# How can an antibody fit the strands and loops of an S4 domain protein?

A surface that mixes acidic and basic side chains with small nonpolar patches and exposed backbone poses a chemical problem. A binder must displace water from the polar groups, offer them partners in return and still fit closely over the patches between them. This site, formed mostly by strands and loops, belongs to an RNA-binding S4 domain-containing protein from Verrucomicrobiota.

The target sequence: MSDSTRADKWLWATRFFKTRGIAADICMTGKLTRNGHPLKPASPVQPGDLLEIPFVEGPGLRRVAVKAVIEKRVGAPEAQACYEDLTEPTVYEELKQWQIARQEAAGGRPTKKDRRQIDRIHGFWD

The starting binder, an antibody Fv of heavy-chain and light-chain variable domains: VH: QITLKESGPTLVKPTQTLTLTCTFSGFSLSKPGGSVSWIRQPPGKALEWLALIFWNDNTVNNPSLKSRLTVTKDTSKNQVVLTMTNMDPVDTATYYCARSDSVFLLGYWGQGTLVTVSS VL: DIQMTQSPSSLSTSVGDRVTITCRASQGIRNHLAWYQQKPGKAPKLLIYESSKLHSGVASRFSGSGSGTDFTFTISSLQPEDVATYFCQQLMVRGSTFGQGTKLEIK

Folding the sequences together gives this model.
Amino acid sequence: MSDSTRADKWLWATRFFKTRGIAADICMTGKLTRNGHPLKPASPVQPGDLLEIPFVEGPGLRRVAVKAVIEKRVGAPEAQACYEDLTEPTVYEELKQWQIARQEAAGGRPTKKDRRQIDRIHGFWD
Amino acid sequence: QITLKESGPTLVKPTQTLTLTCTFSGFSLSKPGGSVSWIRQPPGKALEWLALIFWNDNTVNNPSLKSRLTVTKDTSKNQVVLTMTNMDPVDTATYYCARSDSVFLLGYWGQGTLVTVSS
Amino acid sequence: DIQMTQSPSSLSTSVGDRVTITCRASQGIRNHLAWYQQKPGKAPKLLIYESSKLHSGVASRFSGSGSGTDFTFTISSLQPEDVATYFCQQLMVRGSTFGQGTKLEIK
């Protein structure tokens, strides 16, 4: 039974980031915290940890409580069972509005891909 | 209605192991999303969170108590059990179990049970 | 470890008065702060979470505010049934910690 795993692996396995490399890169920015302290890609993550997780792009932080340690990437329902999402709903709404405003400033309409990405941010990562 | 009730001995001698049972109703720990915490309060002092157990049997213990704490559950009986080893008079407290609305946020509490540790 | 310090430690005031209790964290906890009421011989009752959100079924005379390190709990008009000890709790870090409490009495 694994009591903990690397942060970059956990973040990828639970679908917060699409690749482990992106997860490691976000850890290296210093914006991703565990229990109030910046973590490194190799930092341990264990049940009961409180994480603050930035988005790849855009404002705001997700806040989650770790419930389970997994080391293999799983589907969204299994991934969501590994944590409790404690994020204020306004974080997701503000990110959505930011993405819309950014796209309008570039003169484009939301694409099919952009709409799926916006929907995923509202409570479902990846 | 969510309810919780603590049961176990009210008097324990130093060095003995305390075992407390939390019996609850109105929710289940057999499904994702549930957790139960143990909290204590020495007479006249602040609350101290002890441990929790998730529906998947993962546990989190207060690190200041190291490995003195073990939490298990029996979902068929709607029970959570706290075991605390090597009891000392400073461990005299009212012990509560509580169901979380959210991890560490304790929306539903049992009535508590006073455990006195003395020779 | 995040220390939670409440002020005052006790308070005596009259029915109908406005009551203010403060809680200070030893380091920033953003808005991850809860308030509990504990009547003598009873378990705590959750009143407020996320600094300012009322828990279900809690009377509107209770309110909370603050962020960072300084937090305030207010009873707008004290009622006889509000005699209790009030505790804050930080939820920023694993294991969370509680303030030492403020005992509220009626003159």
């Amino acid at each position: 039974m694994s009591d903990s795993t690397r942060a970059d692996k956990w973040l990828w396995a639970t679908r917060f980031f699409k690749t482990r490399g992106i997860a490691a890169d976000i850890c290296m920015t210093g914006k991703l915290t565990r229990n109030g302290h910046p973590l490194k890609p190799a930092s341990p993550v264990q049940p009961g940890d409180l994480l603050e997780i930035p988005f790849v792009e855009g404002p705001g932080l997700r806040r989650v409580a770790v419930k389970a340690v997994i080391e293999k990437r799983v589907g969204a329902p299994e991934a969501q069972a590994c944590y409790e999402d404690l994020t204020e709903p306004t974080v997701y709404e503000e990110l959505k509005q930011w993405q819309i405003a950014r796209q309008e400033a570039a003169g484009g309409r939301p694409t099919k891909k952009d709409r799926r990405q916006i929907d995923r941010i509202h409570g479902f990562w990846d | 209605q969510i309810t919780l009730k603590e049961s176990g001995p009210t008097l324990v001698k130093p060095t003995q192991t305390l075992t407390l049972t939390c019996t609850f109703s109105g929710f289940s720990l057999s499904k994702p999303g549930g957790s139960v915490s143990w909290i204590r309060q020495p007479p006249g002092k602040a609350l101290e969170w002890l441990a929790l157990i998730f529906w998947n049997d993962n546990t989190v213990n207060n690190p200041s108590l190291k490995s003195r704490l073990t939490v298990t559950k029996d979902t068929s009986k709607n029970q959570v059990v706290l075991t605390m080893t090597n009891m000392d008079p400073v461990d005299t407290a009212t012990y509560y179990c509580a169901r979380s609305d959210s991890v560490f946020l304790l929306g539903y509490w049992g009535q508590g049970t006073l455990v006195t540790v003395s020779s | 470890d995040i220390q939670m310090t409440q002020s005052p430690s006790s308070l005596s005031t009259s029915v109908g008065d406005r009551v203010t209790i403060t809680c200070r964290a030893s380091q920033g906890i953003r808005n991850h702060l809860a308030w509990y009421q504990q009547k003598p011989g009873k378990a705590p009752k959750l009143l407020i979470y996320e600094s300012s959100k009322l828990h279900s079924g809690v009377a509107s005379r209770f309110s909370g505010s603050g962020s960072g390190t300084d937090f305030t709990f207010t009873i707008s008009s004290l009622q006889p049934e509000d005699v209790a000890t009030y505790f804050c709790q930080q939820l920023m870090v694993r294991g969370s910690t509680f303030g030492q409490g403020t005992k509220l009495e009626i003159k």

The structures and binding effects described here are computed, so they are plausible estimates and not measurements. Residues are numbered sequentially along each chain, without an antibody numbering scheme. Each trial makes a mutation in the baseline, meaning the best design so far, and is judged against it.

## The heavy-chain loops CDR-H3 and CDR-H2

Heavy-chain S102I changes a CDR-H3 serine that only grazes target Glu84 and Leu86. How does this variant bind compared with the baseline?

It is predicted to bind more weakly, so the starting design stays. The variant has no reliable modelled pose from which to read new contacts. One possibility is that a bulky, branched hydrocarbon fits poorly beside the acidic Glu84, where a small hydroxyl is easily accommodated.

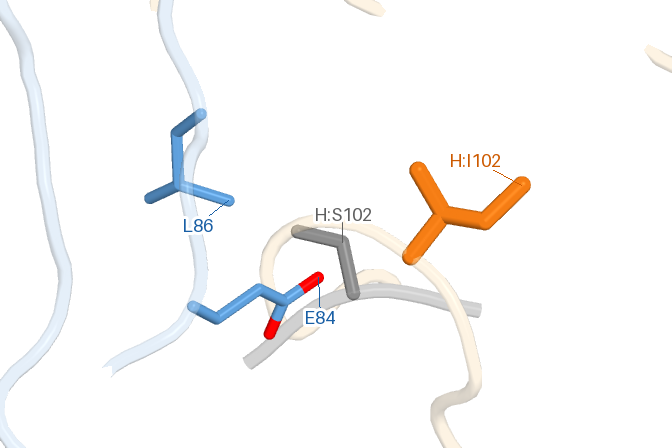
Heavy-chain S102I is overlaid on the baseline pose, with the old side chain in gray, the new one in orange and target Glu84 and Leu86 in blue. In every panel, a dashed line is a polar contact in that particular model; the text goes by what most predictions agree on, which may be fewer bonds.

Next door, heavy-chain Asp101 makes only glancing contact with target Glu84. Is it true that D101N would impair recognition of the target?

No, recognition is predicted to improve, and D101N joins the baseline. Asn101 brushes Glu84 just as lightly, so no new contact accounts for the gain. Asparagine keeps roughly the shape of aspartate without its charge, which may ease repulsion from the target's carboxylate.

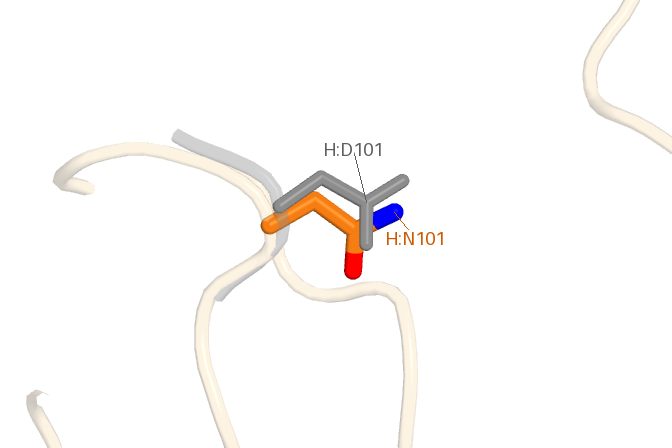
Heavy-chain D101N is shown close up, with no target residue near enough to be drawn.

In CDR-H2, the ring of heavy-chain Phe54 rests against Lys67 in a target loop. Does F54Q improve binding over the baseline?

No, predicted binding declines sharply, and Phe54 is retained. The variant cannot be placed on the target with confidence. A flat aromatic ring can cover the hydrocarbon stretch of a lysine, and a flexible, polar glutamine probably makes a poor substitute.

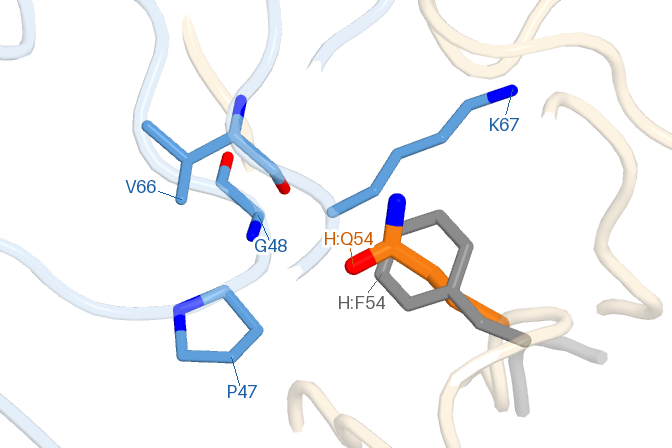
Heavy-chain F54Q is overlaid on the baseline pose beside target Pro47, Gly48, Val66 and Lys67.

Heavy-chain F54L puts leucine in place of the same ring against target Lys67. Is there reason to worry about binding?

Yes, binding is predicted to worsen greatly, and the baseline stands. No dependable pose emerges. Since leucine is also nonpolar, the result suggests that hydrophobicity alone is not enough here.

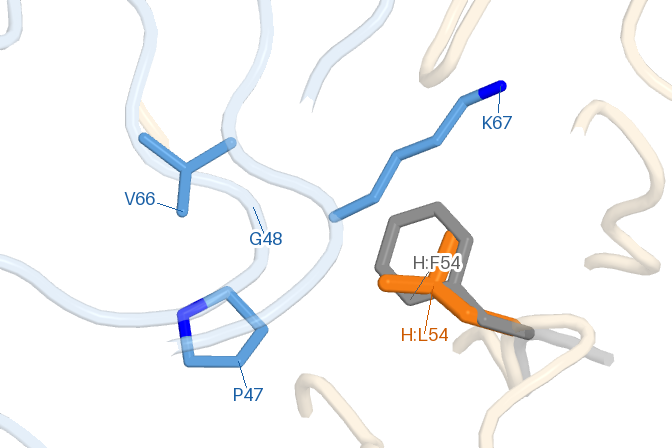
Heavy-chain F54L appears with target Pro47, Gly48, Val66 and Lys67.

With heavy-chain F54I, the phenylalanine that meets target Lys67 becomes isoleucine. What is the impact on the bound state?

The modelled bound state is strongly destabilised, so the mutation is dropped. Its contacts remain uncertain. Isoleucine branches nearer the backbone than leucine, yet neither shape serves, which points to a need for the ring's reach, flat face or aromatic character.

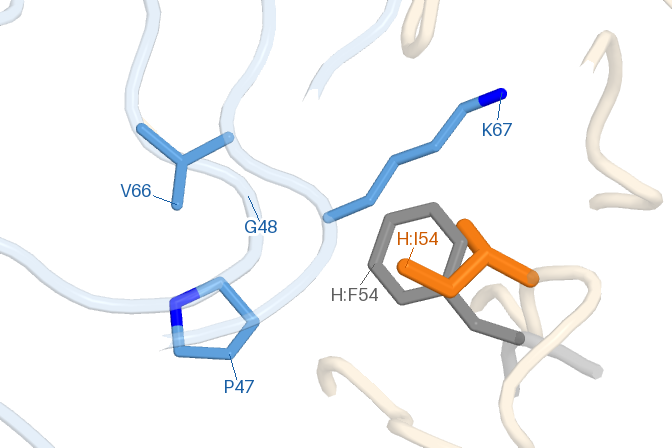
Heavy-chain F54I is shown among target Pro47, Gly48, Val66 and Lys67.

## The light-chain loops CDR-L1 and CDR-L3

Light-chain Arg30, in CDR-L1, forms a salt bridge with Glu52 on a target strand. Is R30Y likely to hurt the interaction?

Yes, it is expected to hurt badly, and Arg30 stays. The variant yields no trustworthy pose. Tyrosine is large and can donate a hydrogen bond, but it has no positive charge, so loss of the salt bridge is the likely cause.

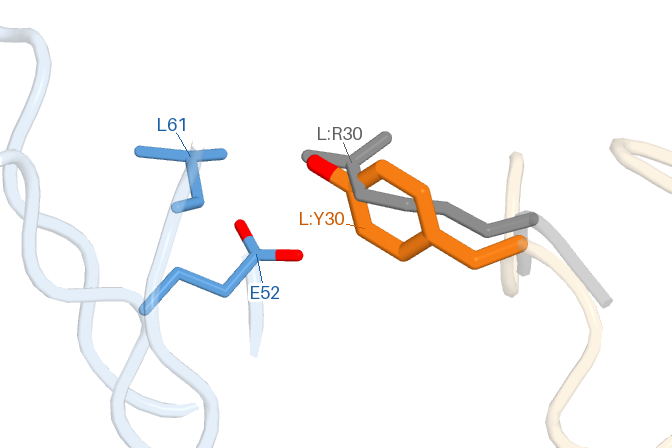
Light-chain R30Y is overlaid on the baseline pose near target Glu52 and Leu61.

Light-chain R30M exchanges that arginine, the partner of target Glu52, for methionine. How does its binding compare with the baseline's?

It is predicted to bind far more weakly and is set aside. Its position on the target is unresolved. Methionine preserves much of arginine's length and flexibility, which strengthens the inference that the charged tip is what matters.

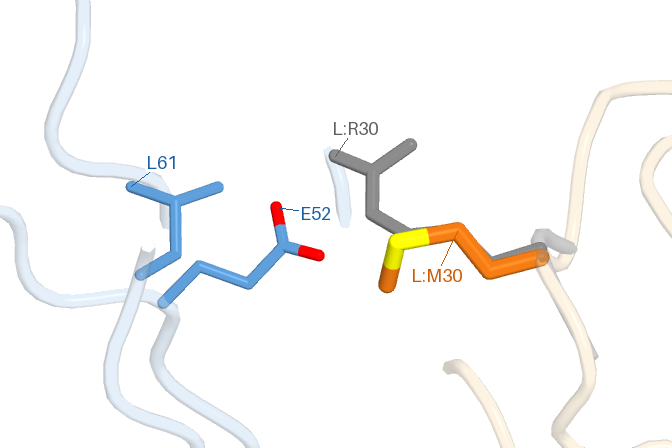
Light-chain R30M is laid onto the baseline pose with target Glu52 and Leu61.

In CDR-L3, light-chain Val93 lies against Asn35 in a target loop. Would V93S impair recognition?

No, computed recognition improves, and the baseline now carries light-chain V93S along with heavy-chain D101N. Ser93 still lies against Asn35, so the contacts alone do not explain the difference. A smaller, polar side chain may sit more comfortably beside the target's amide than valine's methyl groups do.

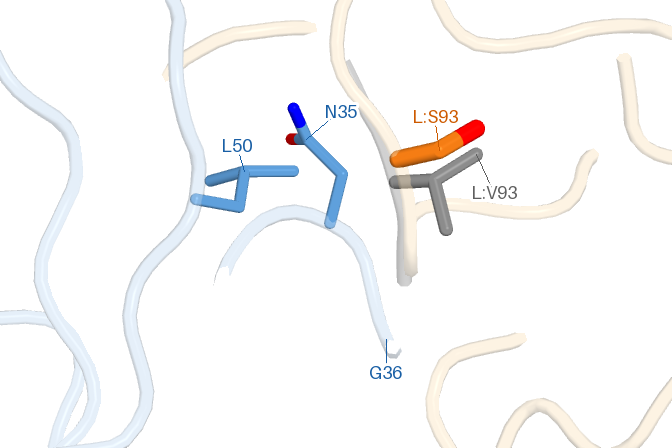
Light-chain V93S appears with target Asn35, Gly36 and Leu50.

## Along the target's strands and adjoining loops

In this baseline, heavy-chain Phe54 touches target Pro47 and Gly48 as well as Lys67. Does the F54T version bind better?

No, predicted binding falls steeply, and the baseline is unchanged. No convincing pose is found, and threonine is probably too short to span those residues. Polar and aliphatic replacements alike fare badly here, although no other aromatic residue is tested.

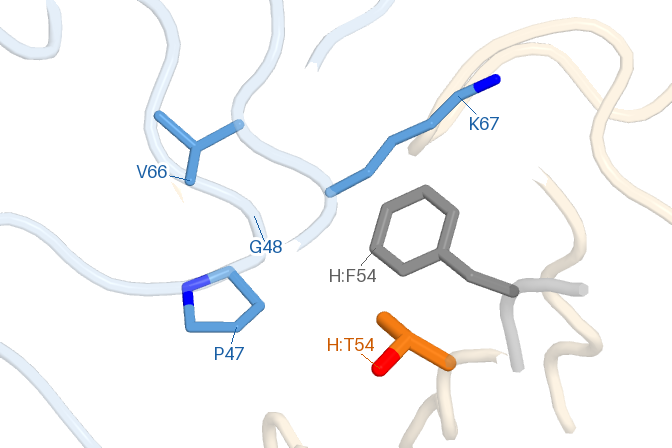
Heavy-chain F54T is shown beside target Pro47, Gly48, Val66 and Lys67.

Light-chain M92S alters a CDR-L3 methionine that nestles against target Gly36. Should that raise concern about binding?

Yes, binding is predicted to become much worse, so Met92 is kept. The variant's contacts cannot be assigned reliably. Glycine leaves the target's backbone open to close approach, and a long, pliable methionine presumably covers surface there that serine cannot reach.

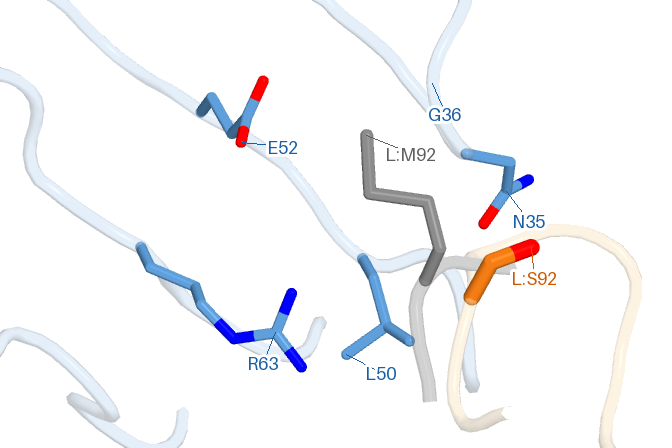
Light-chain M92S is overlaid on the baseline pose among target Asn35, Gly36, Leu50, Glu52 and Arg63.

Heavy-chain Val103, in CDR-H3, presses against target Ala65 and makes a backbone hydrogen bond to target Glu84. How does V103N affect the bound state?

The modelled bound state is destabilised, and Val103 remains. Asn103 leans on target Leu86 instead, with neither of the earlier contacts. Light-chain His32 gains a hydrogen bond to target Glu52, but apparently this does not compensate. The methyl group of Ala65 probably suits a compact nonpolar partner better than an amide.

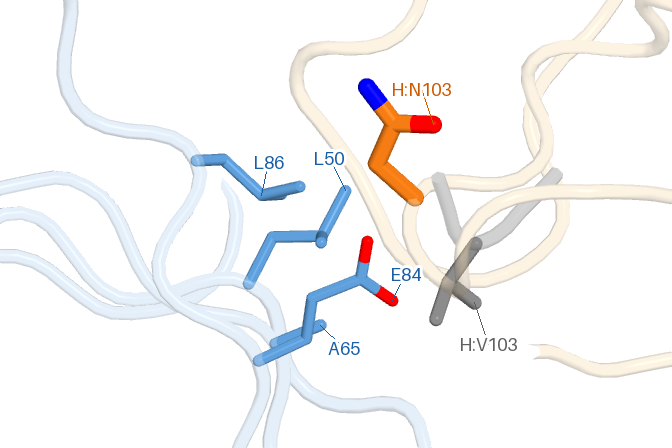
Heavy-chain V103N appears with target Leu50, Ala65, Glu84 and Leu86.

In the current baseline, light-chain Arg30 both lies against target Glu52 and forms a salt bridge with it. Is R30Y likely to hurt the interaction in this setting?

Yes, the predicted loss is again large, and the baseline holds. Once more the variant has no credible pose. The same result on two backgrounds suggests that the charge pair matters whether light-chain position 93 holds valine or serine.

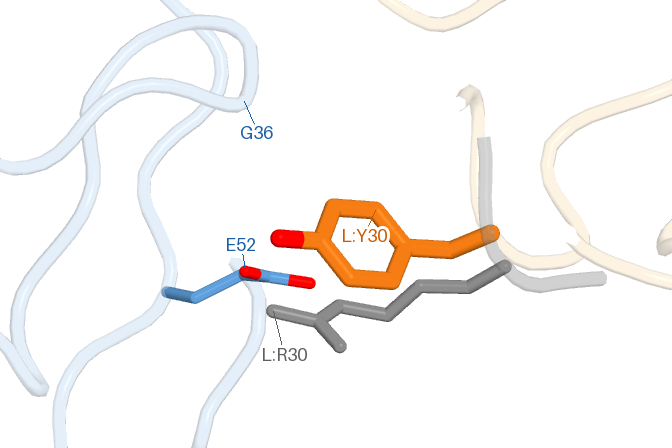
Light-chain R30Y is laid onto the baseline pose beside target Gly36 and Glu52.

## Around target Asn35 and Pro47

Light-chain S93N replaces the serine resting on target Asn35 with asparagine. How does this variant bind relative to the baseline?

It is predicted to bind more weakly, so Ser93 is carried forward. Asn93 still meets Asn35, but heavy-chain Phe54 loses its contact with target Pro47. The larger side chain may shift how the antibody sits. Since serine outranks both valine and asparagine, small size explains the preference better than polarity alone.

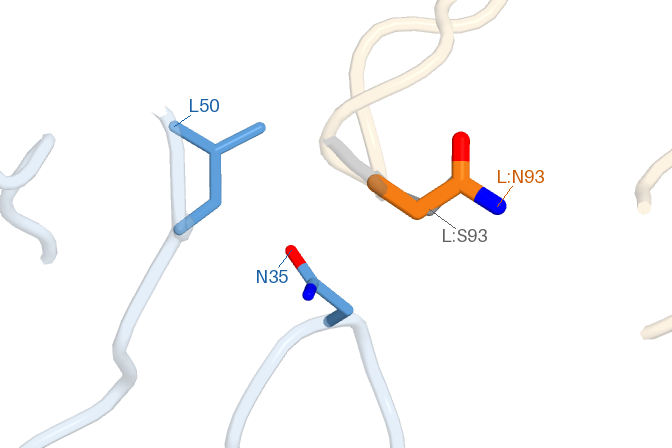
Light-chain S93N is shown with target Asn35 and Leu50.

Heavy-chain Val60, in CDR-H2, sits against target Pro47. Is it true that V60T would impair recognition?

Yes, recognition is predicted to suffer, and Val60 is kept. Thr60 contacts target Gly48 instead. Light-chain Arg94 also loses its hydrogen bond to the backbone of Pro47, while light-chain Met92 gains contact with target Glu52. Threonine is close to valine in shape, so the likely cost lies in offering a hydroxyl where the nonpolar proline ring favors a methyl group.

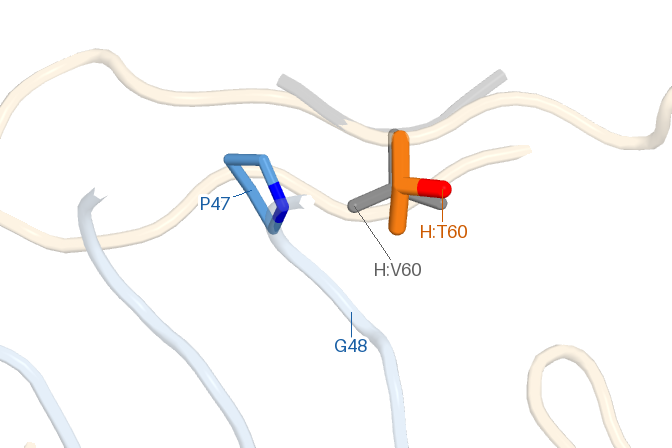
Heavy-chain V60T appears beside target Pro47 and Gly48.

Light-chain Arg94, in CDR-L3, lies along target Gln46, Gly48 and Asp49, forming a salt bridge with the last. It also hydrogen-bonds to the backbone of target Pro47 and, through its own backbone, to target Asn35. Does R94N improve binding?

No, predicted binding declines greatly, and the mutation is not kept. The variant's placement is too uncertain to describe. Asparagine can form hydrogen bonds, but it is short and neutral, so it probably cannot sustain a network that draws on both the reach and the charge of arginine.

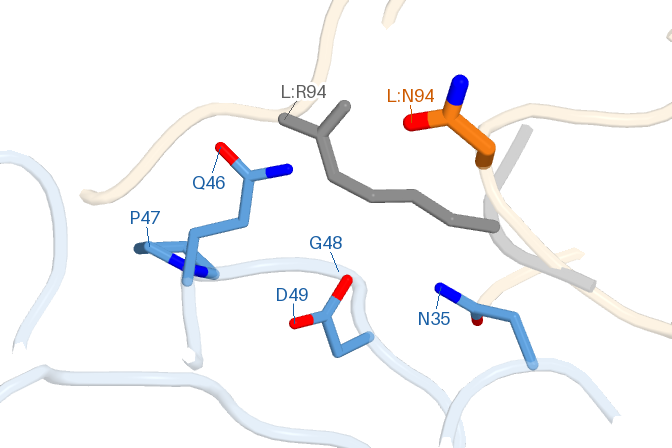
Light-chain R94N is overlaid on the baseline pose with target Asn35, Gln46, Pro47, Gly48 and Asp49.

## The heavy-chain loop CDR-H1

Heavy-chain S35D changes a CDR-H1 serine that has no consistent contact with the target. Is there cause to worry about binding?

No, the mutation is predicted to enhance binding greatly, and it enters the baseline. Asp35 lies near target Glu84, a pairing of like charges that does not itself explain a gain. Elsewhere, heavy-chain Val103 now presses against Glu84, and light-chain Glu50 gains a salt bridge with target Arg63. The benefit may therefore be indirect, arising from an adjustment of the loops or of the two domains on the target.

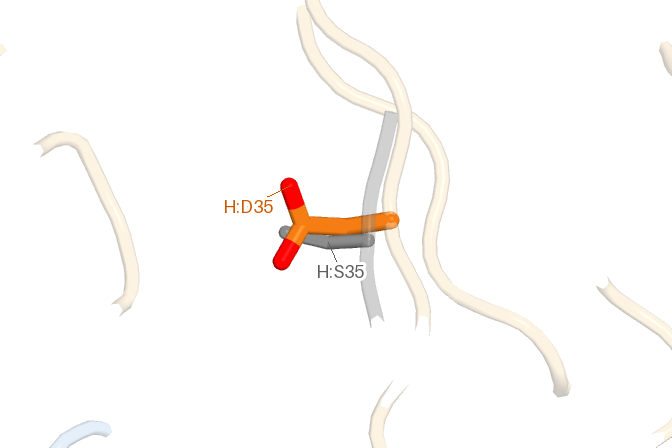
Heavy-chain S35D is shown close up, with no target residue near enough to be drawn.

## The interface as a whole

The best design combines heavy-chain S35D/D101N with light-chain V93S. It is predicted to bind far better than the starting design, and its interface is modelled with confidence.

Its sequence: VH: QITLKESGPTLVKPTQTLTLTCTFSGFSLSKPGGDVSWIRQPPGKALEWLALIFWNDNTVNNPSLKSRLTVTKDTSKNQVVLTMTNMDPVDTATYYCARSNSVFLLGYWGQGTLVTVSS VL: DIQMTQSPSSLSTSVGDRVTITCRASQGIRNHLAWYQQKPGKAPKLLIYESSKLHSGVASRFSGSGSGTDFTFTISSLQPEDVATYFCQQLMSRGSTFGQGTKLEIK

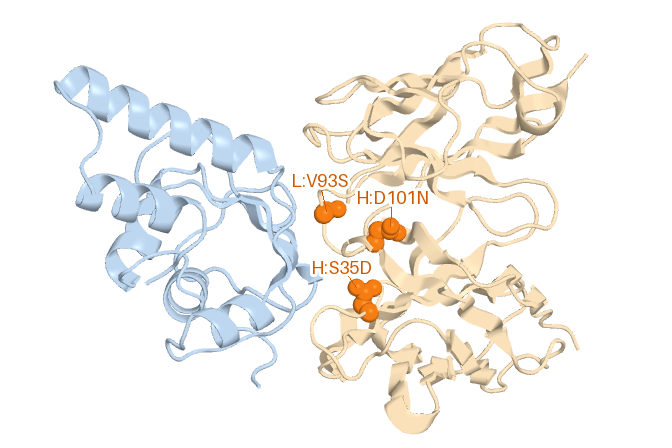
The whole final complex is shown with the target in pale blue, the binder in pale orange and the side chains that differ from the start as orange spheres.

What, then, does this target want from a binder?

On the light chain, the predictions favor long, positively charged side chains, with Arg30 facing target Glu52 and Arg94 facing target Asp49. They also favor the long, nonpolar Met92 over target Gly36 and a small serine at position 93 beside target Asn35. Light-chain His32, Glu50 and the backbone of Leu91 engage target Arg63 in the final model, though no trial mutates them.

On the heavy chain, they favor the aromatic Phe54 against target Lys67, with compact nonpolar valines at position 60 for target Pro47 and position 103 for target Ala65. Serine is preferred to isoleucine at position 102. Neutral Asn101 and acidic Asp35 are both favored near target Glu84, so charge in that region is best judged position by position.

The predictions argue most strongly against neutralising either light-chain arginine, giving up the ring of heavy-chain Phe54 or shortening light-chain Met92 to serine. They also discourage polar replacements for those heavy-chain valines, and added bulk at heavy-chain position 102 or light-chain position 93.